Target, a Rhodobacterales protein containing an antitoxin Xre/MbcA/ParS-like toxin-binding domain: MDYRRCFAKRWRDFVCGNFRSPAHVAYVFDVDPKTAQNWWEGTNAPQGWVIARAISNEEIGPALIRHLGGQA

Starting antibody Fv: VH: QVQLQQSGPRLVRPSQTLSLTCAISGDSISSAFVTWSWIRQSPSRGLEWLGRTYVGSQKKNDYAVSVKSRITVNPDTSRNQFTLQLNSVTPEDTALYYCARSDGSLGGTAFEYWGQGTLVTVSS VL: QSALTQPASVSGSPGQSITISCTGTSSDIGRYDLVTWYQQHPDKAPKVLLYYVNRRPSGVSSRFSGSKSGNTASLTISGLQAEDQADYHCSSYDEKEWVVFGGGTKLTVL

A model of the two together, with the target as the first chain:
């Protein structure tokens, strides 16, 4: 099993479930529209700095930790 | 404890506007990373998500395609409540209406808090 | 406009296991692991049983389990009890409609 491909899918589920649109994701994460769209479609996983910043965020961090910590 | 308390009329005549209110206690309508929705339930269609408001870091309302031309969901931060307006109702809009809250703790698309429900009948 | 398909009714005897299916499309269940199951007793609002396909919120019995394969999600109730008699609803994230629900399944316990 390719854990990198599984993580891109899990990240997609996180952003699709918790954000209104790719534009909302781009705004919150301060990334370009193409990057947010690729996350939304599940074609790319975020880099580690994106994860680190998200975990530190008071609004996003708790939800992300629960999302990543659950059973697949 | 989060509670959602609904109010509004139970009988609405065809072509009129259905209006319902959901008052929130134990939480703020402006809480980060949550959304506030209206959902209805009928024997023929089951549960249907109608629309949501998201008052957090970037406000946006989303509506189900089937009602998009007729629906408005309005947050009222000063009263800690949100409303449903559904215009031009027909008997097909007869249903049990719920307000509901979702947040990222259960994946963002799971509704963990519901109002008590308001059965609205659309009839002559 | 995705609607999720559930059987209208399912029945079982105390102690048995039963499974309720929820079938969608490649734009909802087939693509995303954002499936939620609800239990609804008469005159009550729905209560979350499972989210993310197979995760249980605190306080939900381990007798409830979930899975999915392709476009179909499944709720399994093991050790069926009389109190499990209720309506069961599935929902999924949908690319167009944000959240779509199944039609509901009435579970009857002997």
């Amino acid at each position: 099993m390719d854990y990198r491909r599984c993580f891109a899918k899990r990240w997609r589920d996180f952003v699709c479930g918790n954000f209104r649109s790719p534009a909302h994701v781009a705004y919150v994460f301060d990334v370009d529209p193409k990057t947010a769209q690729n996350w939304w479609e599940g074609t790319n996983a975020p880099q580690g700095w994106v994860i680190a910043r998200a975990i530190s965020n008071e609004e996003i961090g708790p939800a992300l930790i629960r999302h990543l910590g659950g059973q697949a | 404890q989060v509670q959602l308390q609904q109010s509004g009329p139970r009988l609405v005549r065809p072509s009129q506007t259905l209006s319902l209110t959901c008052a929130i206690s134990g939480d703020s309508i402006s809480s980060a990373f949550v959304t506030w929705s209206w959902i209805r339930q009928s024997p023929s269609r089951g549960l249907e998500w109608l629309g949501r408001t998201y008052v957090g870091s970037q406000k946006k309302n989303d509506y189900a395609v089937s009602v998009k031309s007729r629906i408005t969901v309005n947050p009222d931060t000063s009263r800690n409540q949100f409303t449903l307006q559904l215009n031009s109702v027909t008997p097909e809009d007869t249903a049990l209406y719920y307000c509901a809250r979702s947040d990222g703790s259960l994946g963002g698309t799971a509704f963990e808090y519901w109002g008590q429900g308001t059965l609205v009948t659309v009839s002559s | 406009q995705s609607a999720l398909t559930q059987p209208a009714s399912v029945s079982g005897s105390p102690g048995q296991s039963i499974t309720i299916s929820c079938t969608g499309t490649s734009s909802d269940i087939g693509r995303y692991d954002l499936v939620t199951w609800y239990q609804q007793h008469p005159d009550k609002a729905p209560k979350v049983l499972l989210y993310y396909v197979n995760r249980r919120p605190s306080g939900v019995s381990s007798r409830f389990s979930g899975s999915k394969s392709g476009n179909t999600a499944s709720l399994t109730i093991s050790g069926l009890q009389a109190e499990d008699q209720a309506d069961y609803h599935c929902s999924s994230y949908d690319e167009k409609e944000w959240v779509v629900f199944g039609g509901g399944t009435k579970l009857t316990v002997l």

The site of interest spans helices and loops of the target and mixes charged and hydrophobic side chains. Binder residues are marked VH or VL, and numbering is sequential along each chain. All structures and binding outcomes here are computed, not measured.

## Variant 1

Problem: VH takes G to E at position 108, in CDR-H3. The incumbent (the best design so far) is the starting Fv, which docks too uncertainly for its contacts to be known. Would discarding this variant mean missing a better binder?

Solution: No, predicted binding declines. The docking remains uncertain and offers no explanation.

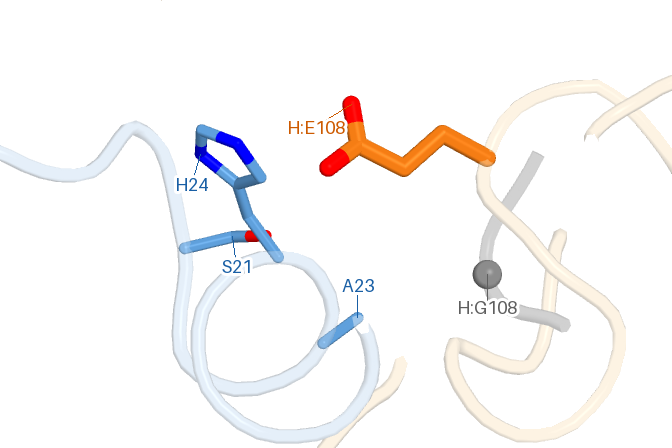
VH G to E at position 108 near target S21, A23 and H24, with the old binder overlaid on the new pose, the old residue gray, the new orange and the target blue. Here and below, any dashes link polar atoms that lie close in one sampled model; the text counts only contacts that most of the models share.

## Variant 2

Problem: VH G to N at position 108 comes with VL R to H at position 55, in CDR-L2. Neither old residue has known contacts. Does affinity improve?

Solution: No, computed affinity drops, still without a reliable pose. Both replacements of VH G108 accompany losses, so the loop may prefer flexible glycine, though the VL substitution could be responsible here.

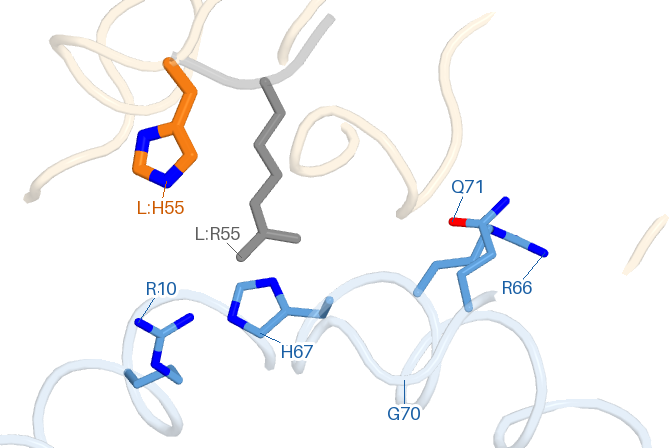
VL R to H at position 55, with target R10, R66, H67 and G70.

## Variant 3

Problem: VL Y to F at position 93 removes a hydroxyl from CDR-L3, whose partners are undetermined. Would this compromise the hold on the target?

Solution: Yes, the modelled hold loosens. A polar tip may be useful here, but there is no dependable pose to confirm it.

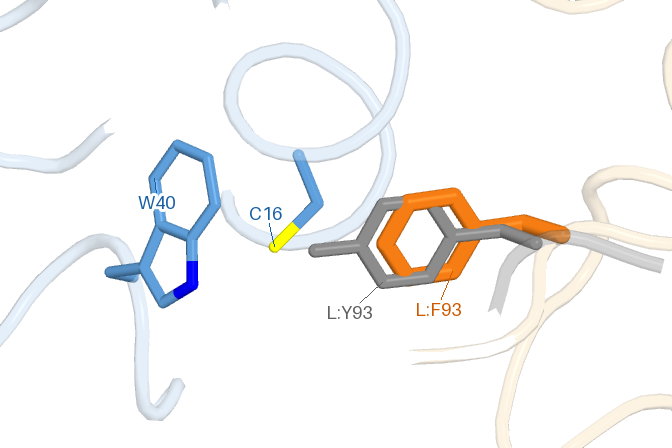
VL Y to F at position 93, with target C16 and W40.

## Variant 4

Problem: VL D33, in CDR-L1, has no assignable contacts. Would D to P at position 33 bind better or worse than the incumbent?

Solution: Worse, by prediction, and the placement stays unresolved. Proline restricts the backbone and removes its amide hydrogen, either of which might hurt.

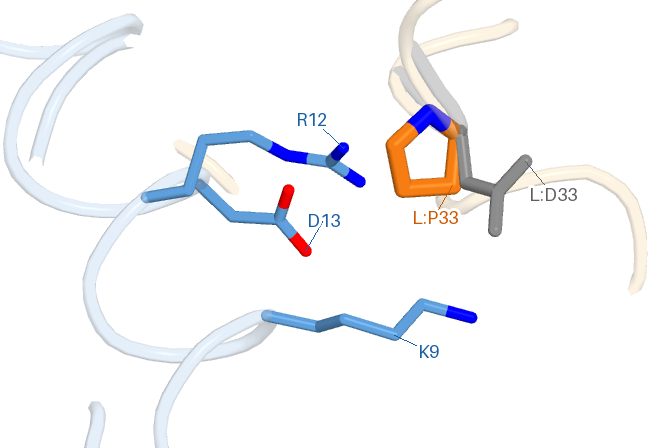
VL D to P at position 33, overlaid on the new pose near target K9, R12 and D13.

## Variant 5

Problem: VL L to Y at position 34 enlarges a CDR-L1 residue whose target neighbors are unknown. Is binding weaker or stronger?

Solution: It is expected to be weaker. No trustworthy interface emerges to show why.

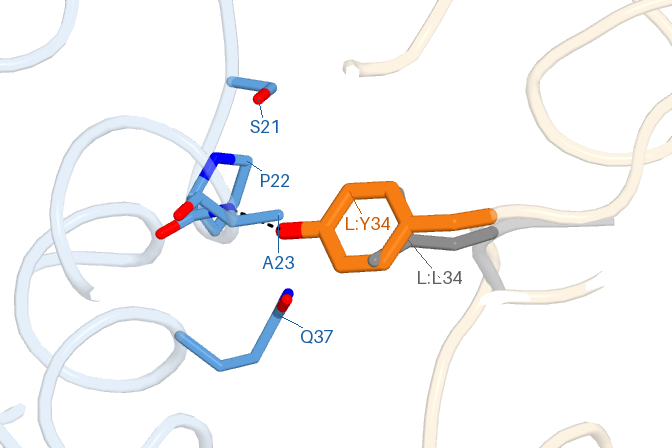
VL L to Y at position 34, overlaid on the new pose near target S21, P22, A23 and Q37.

## Variant 6

Problem: VH G to E at position 104 adds an acid to CDR-H3, where contacts are undefined. Would skipping it forfeit a better binder?

Solution: No, modelled binding falls. Lost flexibility or added charge could be the cause, but the docking is too uncertain to tell.

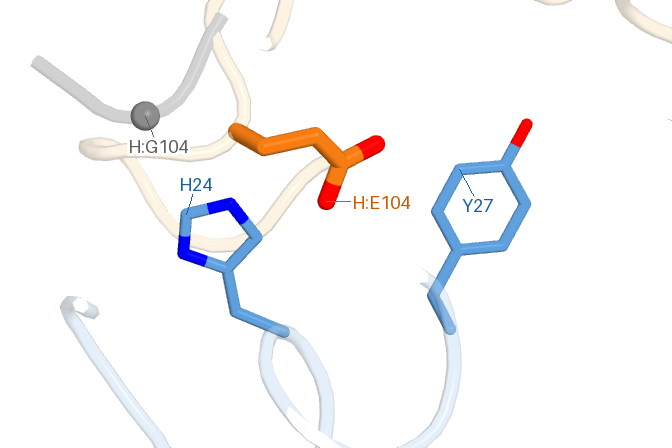
VH G to E at position 104, overlaid on the new pose near target H24 and Y27.

## Variant 7

Problem: VH S to R at position 105 puts a long cation in place of a CDR-H3 serine with no established partner. Does this raise affinity?

Solution: No, predicted affinity drops, for reasons the unsettled pose cannot reveal. The starting Fv remains the incumbent.

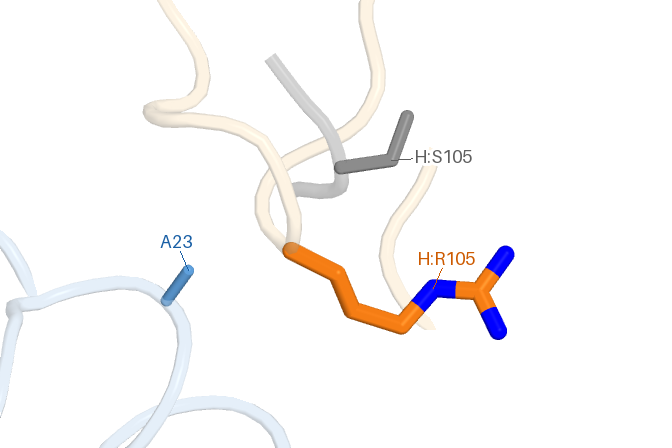
VH S to R at position 105, overlaid on the new pose near target A23.

## Variant 8

Problem: VH K to F at position 60 replaces a CDR-H2 lysine whose contacts are unknown. Is the hold likely to suffer?

Solution: No, it is predicted to tighten, and this variant becomes the incumbent. The Fv now settles into a definite pose, with VH F60 against target R20. An aromatic ring plausibly suits an arginine that lysine would repel.

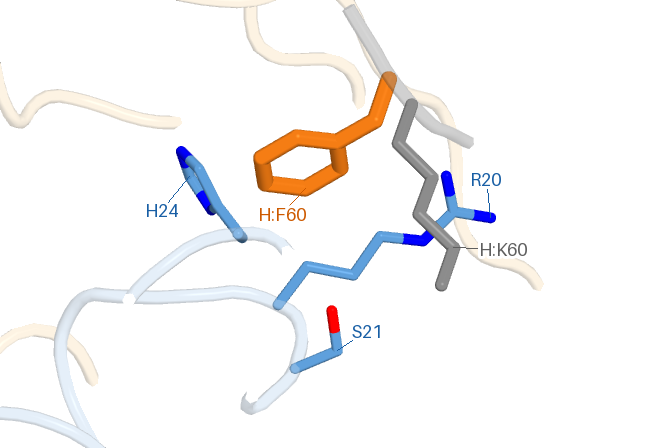
VH K to F at position 60, with target R20, S21 and H24.

## Variant 9

Problem: VH takes A to G at position 32, in CDR-H1, and N to D at position 61, in CDR-H2. The alanine rests against target E59, and the asparagine's backbone hydrogen-bonds to target R20. Does the pair bind better or worse?

Solution: Better, as computed, and both substitutions carry forward. VH G32 has no lasting target contact, while VH D61 keeps the backbone bond. VH Y54 and the VH S57 backbone gain hydrogen bonds to target E59, and VH S105 meets target A63. VL R55 loses its bonds to the backbone of target R66 and H67. Glycine may let the loops reseat, or aspartate may complement target R20; neither is tested alone.

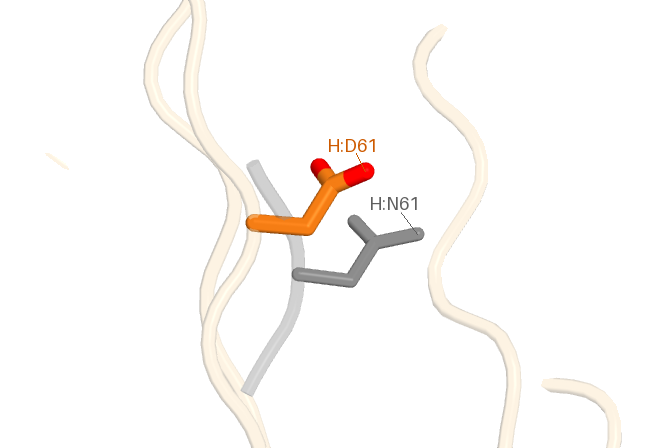
VH N to D at position 61, with no target residue close enough to draw.

## Variant 10

Problem: VL R31, in CDR-L1, lies against the like-charged target R12, bonds to it through its own backbone, and hydrogen-bonds to the backbone of target E41. Would R to Q at position 31 bind more weakly or more strongly?

Solution: Probably neither; predicted binding is roughly equal, and the incumbent stays. Glutamine keeps the target R12 contacts without the repulsion but loses target E41. VL D33 gains a salt bridge to target K9, and VL R55 a bond to the target H67 backbone. Gains and losses may cancel.

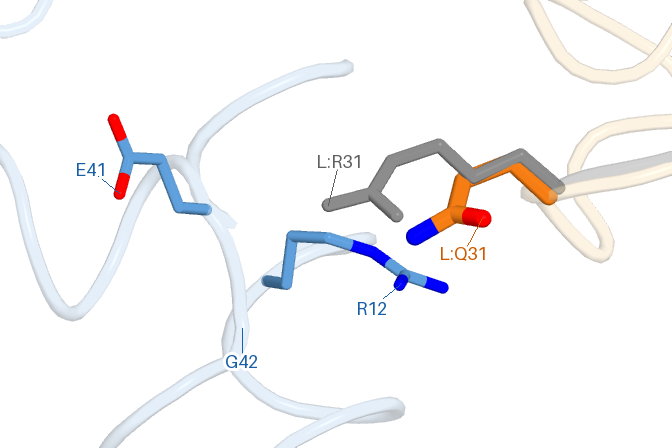
VL R to Q at position 31, with target R12, E41 and G42.

## Variant 11

Problem: VH Y54, in CDR-H2, hydrogen-bonds to target E59. Would leaving out Y to V at position 54 mean missing a better binder?

Solution: No, predicted binding declines sharply, and the pose becomes unreliable. Valine has neither tyrosine's reach nor its hydroxyl, which suggests that the bond to target E59 helps anchor the Fv.

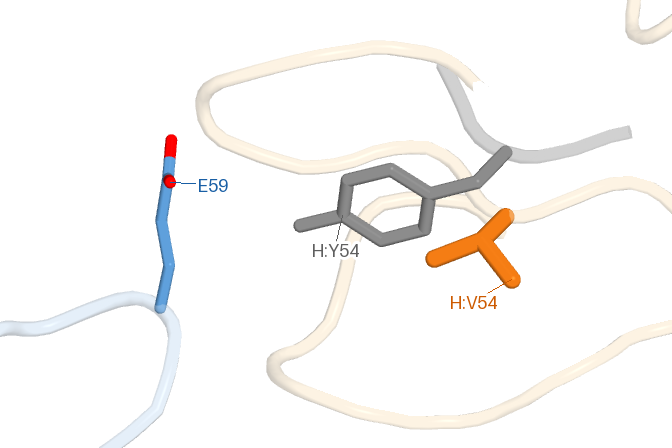
VH Y to V at position 54, with target E59.

## Variant 12

Problem: VH takes S to Y at position 57 and Q to I at position 58, both in CDR-H2. The serine hydrogen-bonds to target E59 through backbone and side chain, and the glutamine leans on target Y27. Does affinity improve?

Solution: No, computed affinity drops steeply, and the Fv can no longer be placed with confidence. A bulky tyrosine may disrupt the bonds around target E59, but the isoleucine's share cannot be separated.

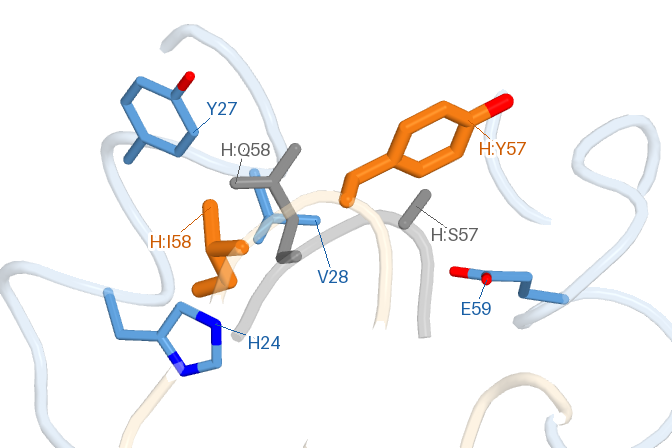
VH S to Y at position 57 and Q to I at position 58, overlaid on the earlier pose near target H24, Y27, V28 and E59.

## Variant 13

Problem: VL W98, in CDR-L3, hydrogen-bonds to the backbone of target G17. Would W to V at position 98 compromise the hold?

Solution: Yes, the predicted hold weakens severely. Valine makes no persistent contact, VH F33 parts from target E59, and VH T109 from target G17. The indole probably supplies both a hydrogen-bond donor and bulk that steadies nearby loops.

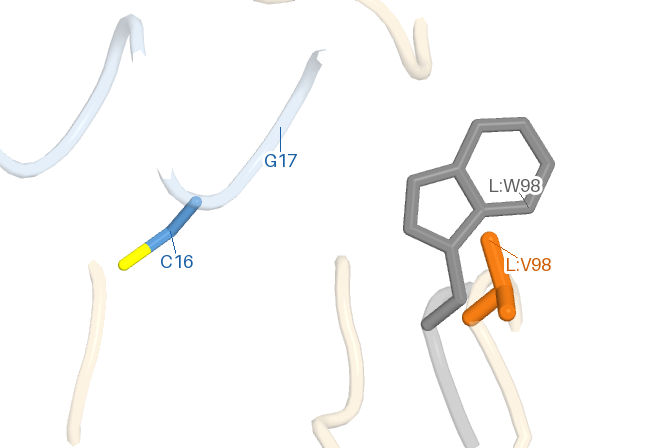
VL W to V at position 98, with target C16 and G17.

## Variant 14

Problem: VH takes F to L at position 60 and, in CDR-H3, T to Q at position 109. The phenylalanine sits against target R20 and H24, the threonine against target G17. Is binding better or worse?

Solution: Far worse, by prediction. Leucine keeps target R20 but loses H24, and glutamine only grazes target G17. VH S105 leaves target A63, although VL R55 regains the target H67 backbone. Leucine may cover too little surface, or glutamine may fit poorly; the pair does not distinguish these.

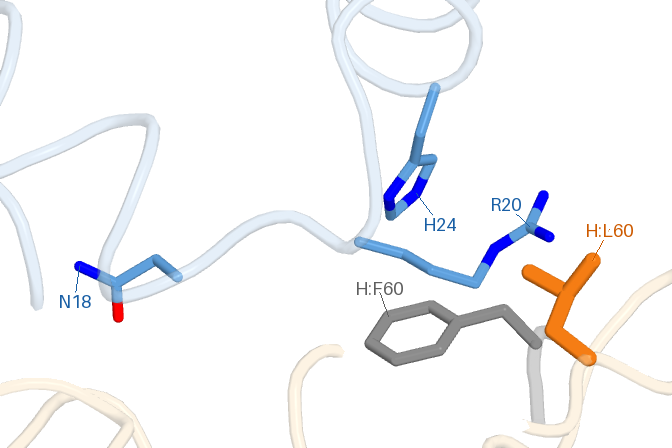
VH F to L at position 60, with target N18, R20 and H24.

## Variant 15

Problem: VL Y52, in CDR-L2, presses against target H67 and hydrogen-bonds to it. Would Y to H at position 52 weaken or strengthen binding?

Solution: Modelled binding is much weaker, and the docking turns uncertain. Histidine is perhaps too short to reach and fill this part of the site.

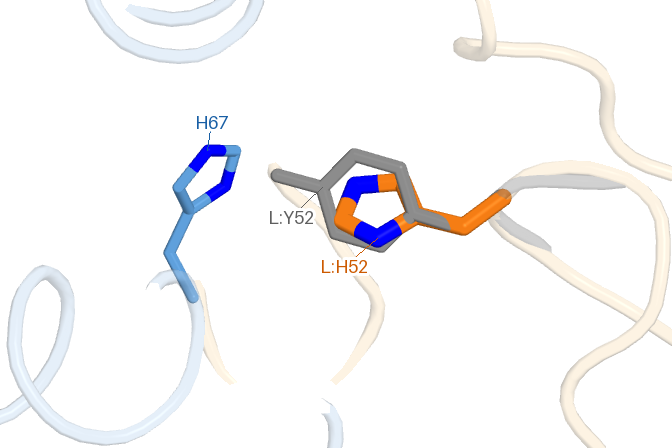
VL Y to H at position 52, overlaid on the earlier pose near target H67.

## Variant 16

Problem: In the incumbent, VL Y93 touches target C16. Would dropping Y to K at position 93 mean missing a better binder?

Solution: Yes, it is predicted to bind better and becomes the incumbent. Lysine still touches target C16. VL Y52 shifts its hydrogen bond from target H67 to D13 and also packs there, while VL R55 bonds to the target H67 backbone. The benefit may therefore be indirect. Phenylalanine's earlier loss fits a preference for a polar tip, though it occurs in a different background.

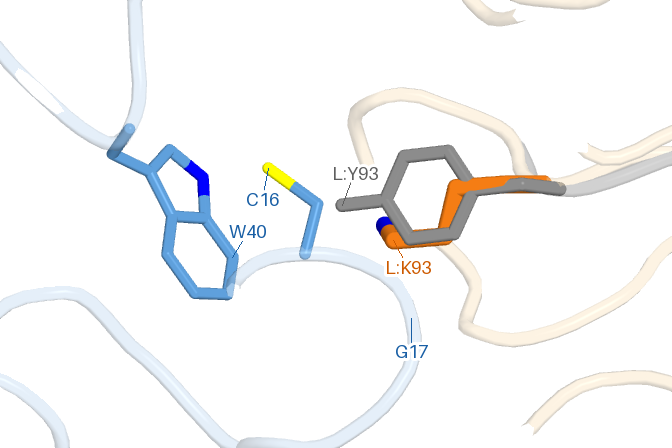
VL Y to K at position 93, with target C16, G17 and W40.

## The resulting design

Variant 16 is the overall best, with a confidently modelled interface and far better predicted binding than the start. It carries VH G32, F60 and D61, and VL K93.

Its sequence: VH: QVQLQQSGPRLVRPSQTLSLTCAISGDSISSGFVTWSWIRQSPSRGLEWLGRTYVGSQKFDDYAVSVKSRITVNPDTSRNQFTLQLNSVTPEDTALYYCARSDGSLGGTAFEYWGQGTLVTVSS VL: QSALTQPASVSGSPGQSITISCTGTSSDIGRYDLVTWYQQHPDKAPKVLLYYVNRRPSGVSSRFSGSKSGNTASLTISGLQAEDQADYHCSSKDEKEWVVFGGGTKLTVL

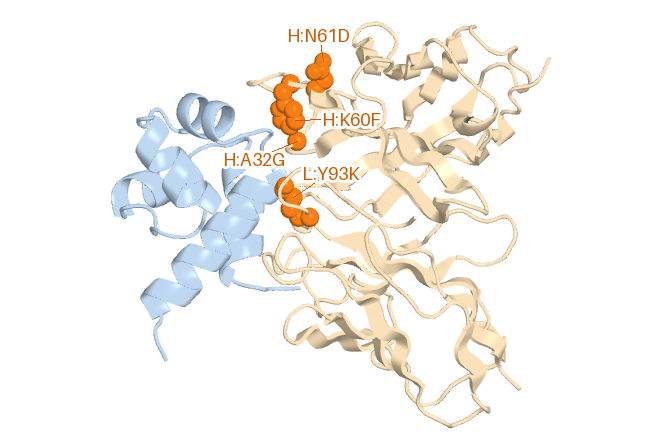
The whole final complex, target pale blue and binder pale orange, with side chains that differ from the start as orange spheres.

## What this target wants

In VH, the predictions favor an aromatic ring at position 60 against target R20 and H24, and hydrogen-bond donors at 54 and 57, tyrosine and serine, for target E59. VH G32 and D61 are favored as a pair. VH F33, never varied, covers a largely hydrophobic patch including target F14, F19, I60 and A63.

In VL, they favor tryptophan at 98 for the target G17 backbone, tyrosine at 52 for target D13 and H67, and lysine at 93 beside target C16. VL position 31 accepts arginine or glutamine.

The predictions argue most clearly against shrinking VH Y54, VL Y52 or VL W98, and against the paired substitutions tried at VH 57 and 58 and at VH 60 and 109. With less structural support, they also disfavor larger or charged replacements for the small CDR-H3 residues, proline at VL 33 and tyrosine at VL 34.